The target is a DUF1249 domain-containing protein from Rhodanobacteraceae.

Target sequence: MTTLQLSPERLLSRRFVWLMDLYEENFNRLEKLFSPSTLVPDRYRSSVHDGFDVLLEIVERHAYTTEVRLSYDLLDPATGLHTPSAMLRIYADARVAEATHCLPGRQLVDVLGPFPAARTVVEHRLRMNTFLSRWLDYLSGHGHGTHTLMIDGAAAGADLAAGEEAGAVPGG

Starting binder sequence: MSRRERRRLEFLLAILKRLIRRLEELVREAGNDPGDDPDDDERIEDEMLEIWDFVRKHLPDTPSFMAKLIRYFRRLAR

Backbone model:
Amino acid sequence: MTTLQLSPERLLSRRFVWLMDLYEENFNRLEKLFSPSTLVPDRYRSSVHDGFDVLLEIVERHAYTTEVRLSYDLLDPATGLHTPSAMLRIYADARVAEATHCLPGRQLVDVLGPFPAARTVVEHRLRMNTFLSRWLDYLSGHGHGTHTLMIDGAAAGADLAAGEEAGAVPGG
Amino acid sequence: MSRRERRRLEFLLAILKRLIRRLEELVREAGNDPGDDPDDDERIEDEMLEIWDFVRKHLPDTPSFMAKLIRYFRRLAR
């Protein structure tokens, strides 16, 4: 039975692997929710009855990576930024998605300087991506899905309609 | 691929190879120590984090690298 026991060394290494497992779960949740792999680069909005709108932006797509912004359409009056929000990087060939930056929150390097201990960095990333996991589950459980997602025309239409004659870009 | 892009990739892969060799040395040295040393676990985790961050910053769009790296880390943690 000694082969079934974990050493402290293996437990520490398994924490980084736990982070990789969390990234894999978040990829699966995100693909089931909005299937960003099927979307052209654009800005999208998901609306449900009696809920906040969700904004999804495919910021950039490369052959194997996609940069995504996910947020509620709620501006924090203190900062002027949508909150909560998350910047996500999707690695399609690995089938993982990581949150690289979240609001509200500060990056650990901004508080502790450029070289925090690896344990602290991994713990911070675990917290951030656990929040993402819970948020994706909440959205799925409250009616959001590919069927509620449409191209977001609100920003393009509002500004150009006020000064119209320029070639307005049609919204979704 | 351009000549400049190929040279940049070769340089980055050389750095990655050195980082992986460093990780493998840390793992071997930890296995040679009969006592548990929490500093060894922290050094291993630090090197895994450094490799992960290097790849995702410089080589994120290289085919299969992220998948291969994750499989490699899982094998080391067993």

Nothing here is measured in a laboratory: every structure and every effect on binding is a computed prediction.

## Variant 1

Replacing three binder residues, P60W, D61E and F73A, is predicted to weaken affinity for the target. In the binder's loop, Asp61 hydrogen-bonds to the backbone of target Ala63, Tyr64 and Thr65. The longer glutamate engages only target His62, although Trp60 gains a hydrogen bond with Thr65. In helix 3, Ala73 offers target Phe16 less surface than phenylalanine. Either loss could contribute, and the starting design is retained.

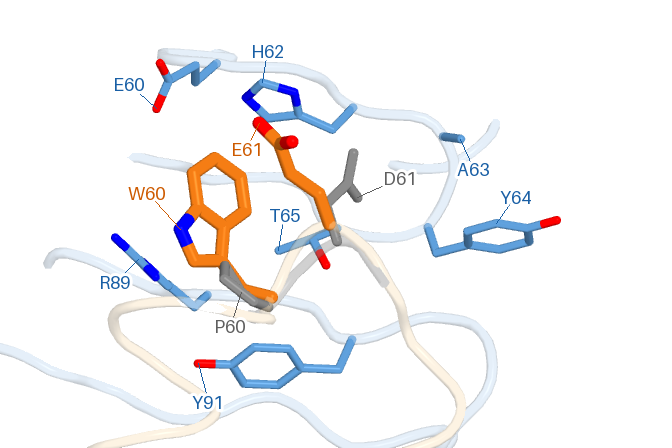
D61E and P60W near target His62, Tyr64 and Thr65, with old side chains gray, new ones orange and target residues blue. The close-ups each come from a single predicted structure, whose polar contacts are dashed; the text counts only contacts that most of the models share.

## Variant 2

The predicted effect of E45Q, D61L and M66F is much weaker binding. Glutamine cannot form the salt bridge from binder position 45 to target Arg15, and leucine lacks the hydrogen-bonding side chain of Asp61. Phenylalanine adds bulk where binder Met66 meets target Tyr91. No reliable complex emerges, so the cause is uncertain, and the starting design stays.

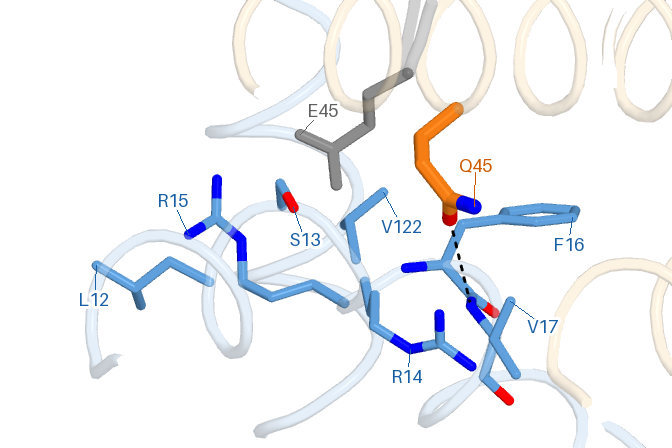
E45Q near target Arg15 and Val122.

## Variant 3

E45Y, M48L and R78K are expected to weaken binding. In binder helix 2, Tyr45 trades the salt bridge to target Arg15 for packing against Leu12, Phe16, Arg119 and Val122. Leu48 still meets target Phe16, but binder Trp52 no longer does, while the terminal Lys78 only grazes the target. The bulky tyrosine may disturb neighboring contacts. None of these replacements is kept.

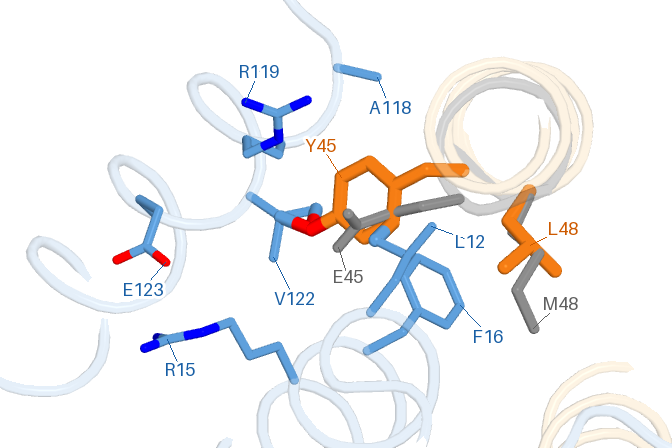
E45Y and M48L near target Leu12, Arg15, Phe16 and Val122.

## Variant 4

With D41F, R56P and I70M, predicted affinity stays about the same. Binder Phe41 still rests on target Leu12, and Met70 on target Met20 and Val96. Pro56 gives up a salt bridge to target Glu98 but also removes a positive charge near target Arg125, effects that may offset each other. The starting design remains the best so far.

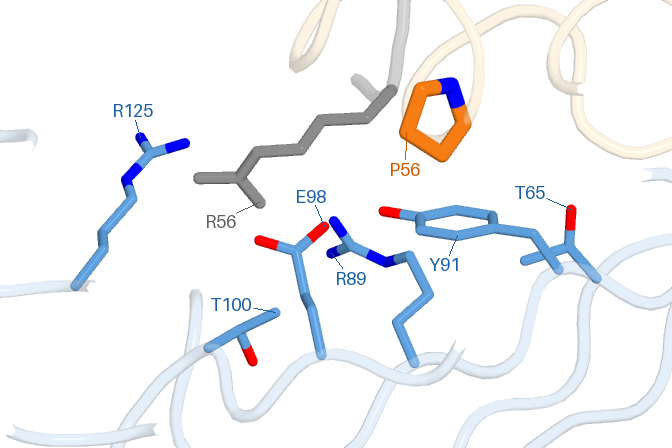
R56P near target Arg89, Tyr91, Glu98 and Arg125.

## Variant 5

T62Y, R74K and R78D are predicted to leave binding unchanged. In binder helix 3, Lys74 preserves both of arginine's salt bridges, to target Asp21 and Glu24, suggesting that either positive side chain serves. Binder positions 62 and 78 make little or no contact before or after. The variant is not carried forward.

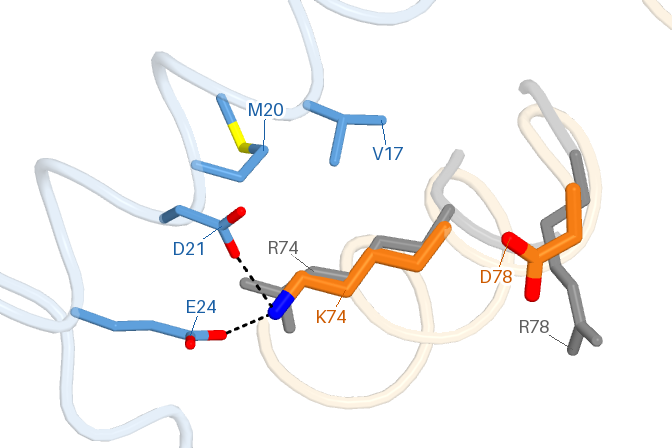
R74K and R78D, with target Val17, Asp21 and Glu24.

## Variant 6

R56A, F73W and R74Y are expected to weaken binding. Binder Ala56 cannot pair with target Glu98, and Tyr74 exchanges two salt bridges for packing and a hydrogen bond to target Asp21. The binder shifts, with Trp73 leaving target Phe16 for Pro8 and Leu11. Since variant 4 tolerates losing the Glu98 salt bridge, the helix 3 changes are the likelier cause. The starting design stands.

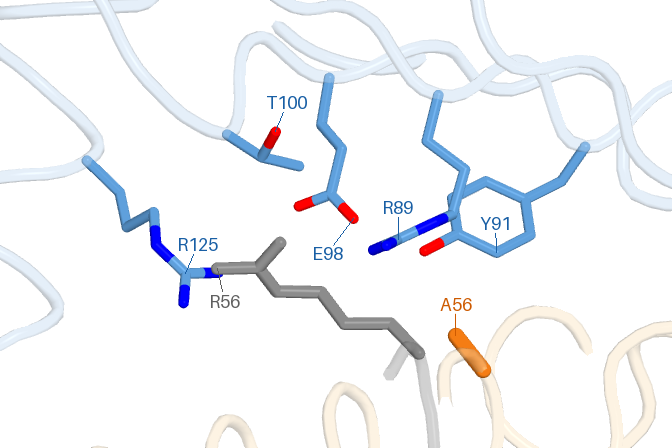
R56A near target Arg89, Tyr91 and Glu98.

## Variant 7

For P38V, I44T and P63M, the prediction is a large drop in affinity. Binder position 38 stays clear of the target, while Thr44 gains contact with target Leu12 and Ser13. Met63 lies against target Tyr91, whereas proline meets Tyr64. The binder repositions, and its Leu49 loses target Phe16. Removing prolines may loosen the local backbone, though the contacts do not establish this. The replacements are discarded.

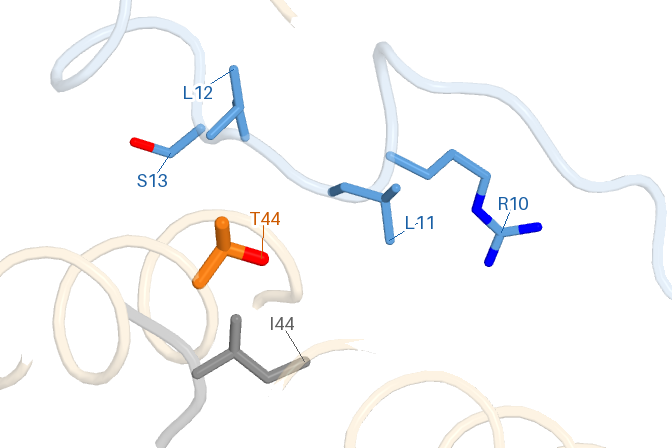
I44T near target Leu12 and Ser13.

## Variant 8

D36Y, M48R and W52Y are predicted to weaken binding greatly. Binder Met48 and Trp52 both cover target Phe16. Arg48 scarcely reaches it, and Tyr52 keeps Phe16 and Met20 but loses target Tyr23. Binder position 36 has no stable contact either way. A charge beside this hydrophobic patch plausibly explains the binder's shifted placement. The starting design is kept.

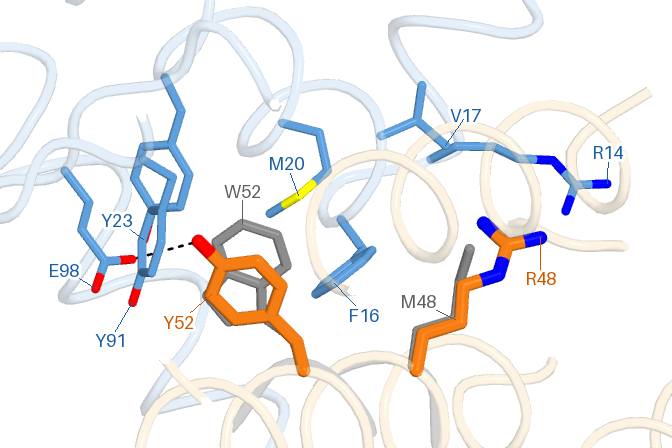
W52Y and M48R near target Phe16, Met20 and Tyr23.

## Variant 9

D41T, D53E and A67I are expected to weaken binding sharply. The original binder residues meet target Leu12, Arg125 and Ala94, respectively. Glu53 keeps the charge needed for a salt bridge but lengthens its reach, and Ile67 could crowd a site occupied by a small alanine. With no dependable structure for this complex, these remain conjectures, and the starting design stays.

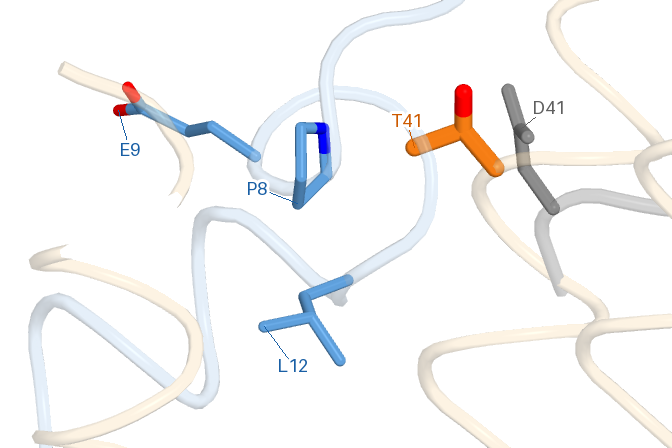
D41T near target Pro8, Glu9 and Leu12.

## Variant 10

D41E, R56K and D61N improve predicted affinity. Binder position 41 moves from packing on target Leu12 to hydrogen-bonding with the Ser13 backbone. Lys56 preserves the salt bridge to target Glu98. Asn61 keeps backbone hydrogen bonds to target Tyr64 and Thr65 and adds one to the Thr65 side chain, perhaps because its amide both donates and accepts. The credit cannot be divided, and all three enter the best design so far.

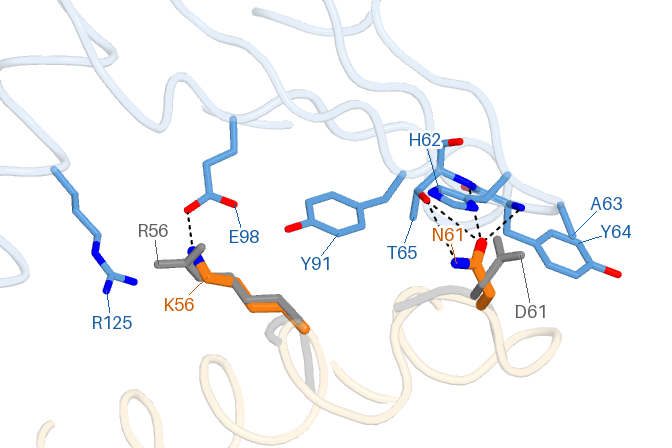
R56K and D61N near target Tyr64, Thr65, Tyr91 and Glu98.

## Variant 11

Adding G31A, P38D and D46R is predicted to strengthen binding. Binder Arg46 keeps contact with target Ala118 and reaches the backbone of Pro116, while binder Glu42 gains a hydrogen bond to the Ala118 backbone. Ala31 lightly brushes the target and may stabilize helix 1, and Asp38 makes no lasting contact. Although binder Asn61 loses its backbone hydrogen bonds in this model, the variant becomes the best design so far.

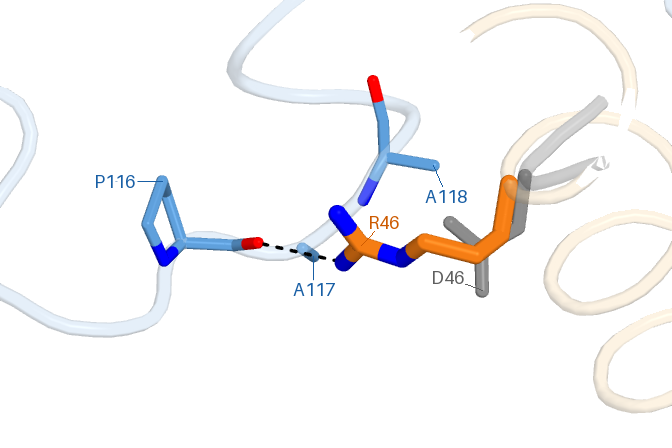
D46R near target Pro116, Ala117 and Ala118.

## Variant 12

E45A, W52F and P60A are expected to improve binding. Binder Ala45 settles against target Leu12, so the salt bridge to Arg15 appears dispensable. Phe52 covers target Phe16, Met20 and Tyr23 just as tryptophan does, and the indole's hydrogen bond to Glu98 is already absent from variant 10. Ala60 gains packing on target Tyr91. Smaller side chains may permit a closer fit, and all three join the best design so far.

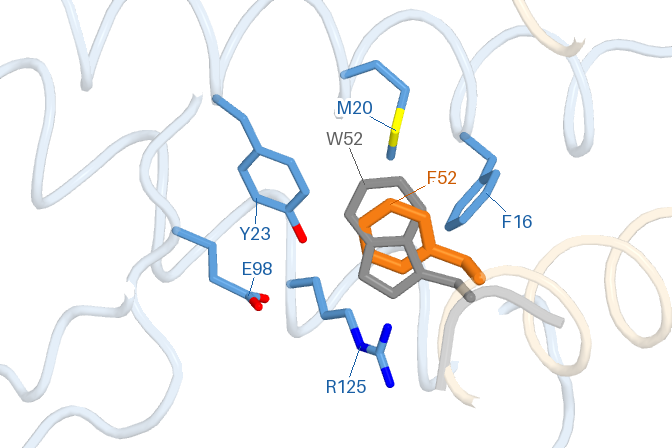
W52F near target Phe16, Met20 and Tyr23.

## Variant 13

N32G, M48L and T62E leave predicted affinity essentially as it is. Binder Leu48 reproduces methionine's packing on target Ser13 and Phe16, and binder positions 32 and 62 remain peripheral. This suggests that M48L is not the source of the decline in variant 3. Variant 12 remains the best design so far.

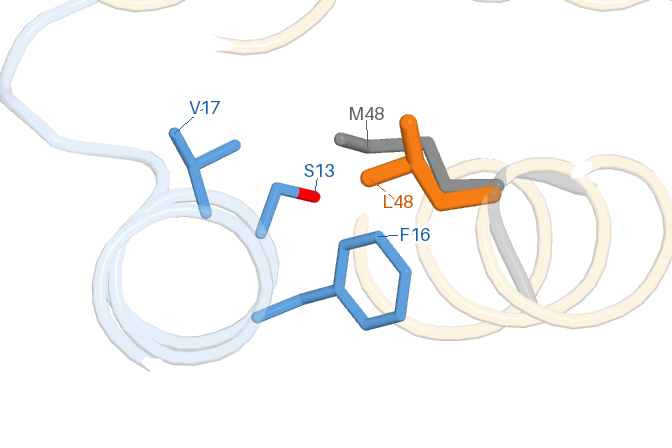
M48L near target Ser13 and Phe16.

## Variant 14

L12Y, F73L and R78Q are predicted to weaken binding severely. Binder Leu73 still meets target Phe16, but without an aromatic ring, and Gln78 loses a marginal contact. Binder Tyr12 has no stable target contact, yet helix 1 loses some packing on target Leu4 and Leu6. These changes do not clearly explain so large a decline. Variant 12 is retained.

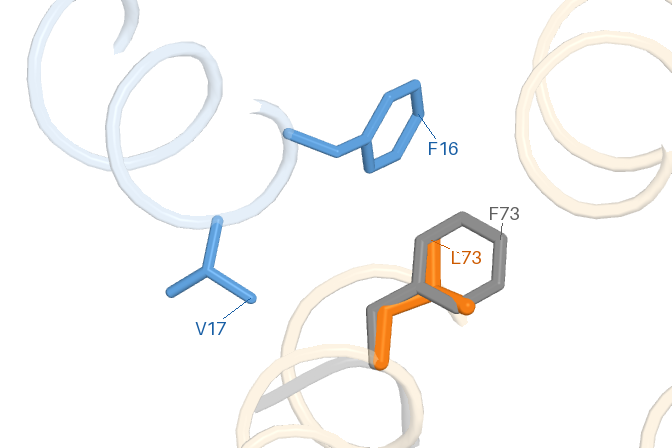
F73L near target Phe16 and Val17.

## Variant 15

L49Y, M66R and R78Q are expected to weaken binding greatly. Binder Leu49 sits among target Phe16, Ala118, Val121 and Val122, where tyrosine may be too large. Arg66 puts a charge where methionine meets target Tyr91 and Ala94, and position 78 is peripheral. No trustworthy complex is obtained to test these explanations, and variant 12 stays.

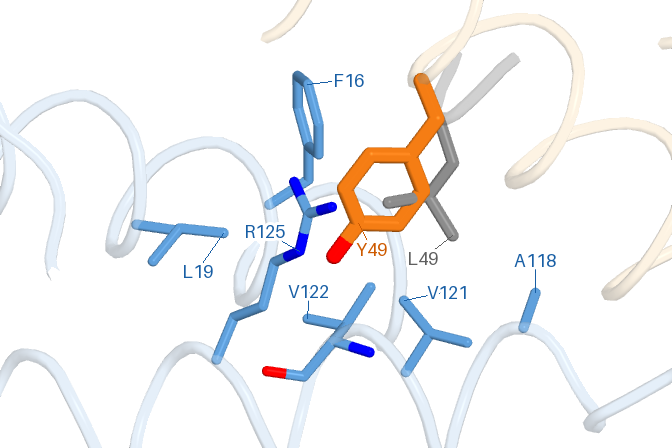
L49Y near target Phe16, Ala118, Val121 and Val122.

## What the predictions favor

The best design overall is variant 12, carrying G31A, P38D, D41E, E45A, D46R, W52F, R56K, P60A and D61N. It is predicted to bind far better than the starting design, with a confidently modelled interface.

Final binder sequence: MSRRERRRLEFLLAILKRLIRRLEELVREAANDPGDDDDDEERIAREMLEIFDFVKKHLANTPSFMAKLIRYFRRLAR

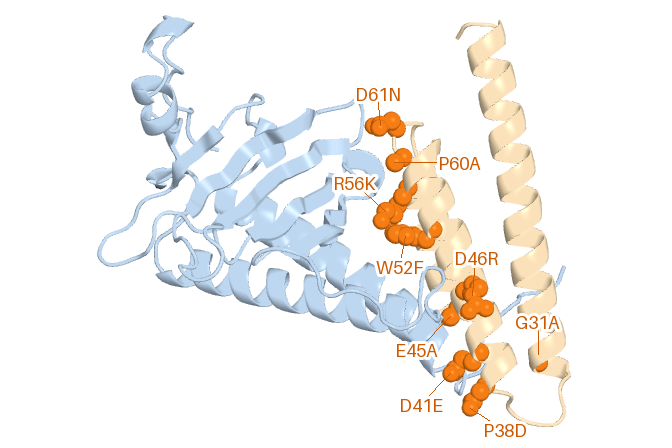
The final complex, with the target pale blue, the binder pale orange and the replaced side chains as orange spheres.

The predictions favor a hydrophobic center around target Phe16 and Met20. The binder supplies methionine or leucine at 48, leucine at 49, phenylalanine at 52 and 73, and isoleucine or methionine at 70. Beside it, binder Met66 and Ala67 cover target Ala94, and small alanines suit positions 45 and 60.

Polar contacts surround this center. Binder Asp53 pairs with target Arg125, Lys56 with Glu98, and a positive residue at 74 with Asp21 and Glu24. Binder Glu41, Glu42 and Asn61 hydrogen-bond to the target backbone.

Because replacements come in groups, the cautions are tentative. The predictions argue against charge at binder positions 48 and 66, extra bulk at 45, 49 and 67, glutamate or leucine at 61, and replacing Phe73.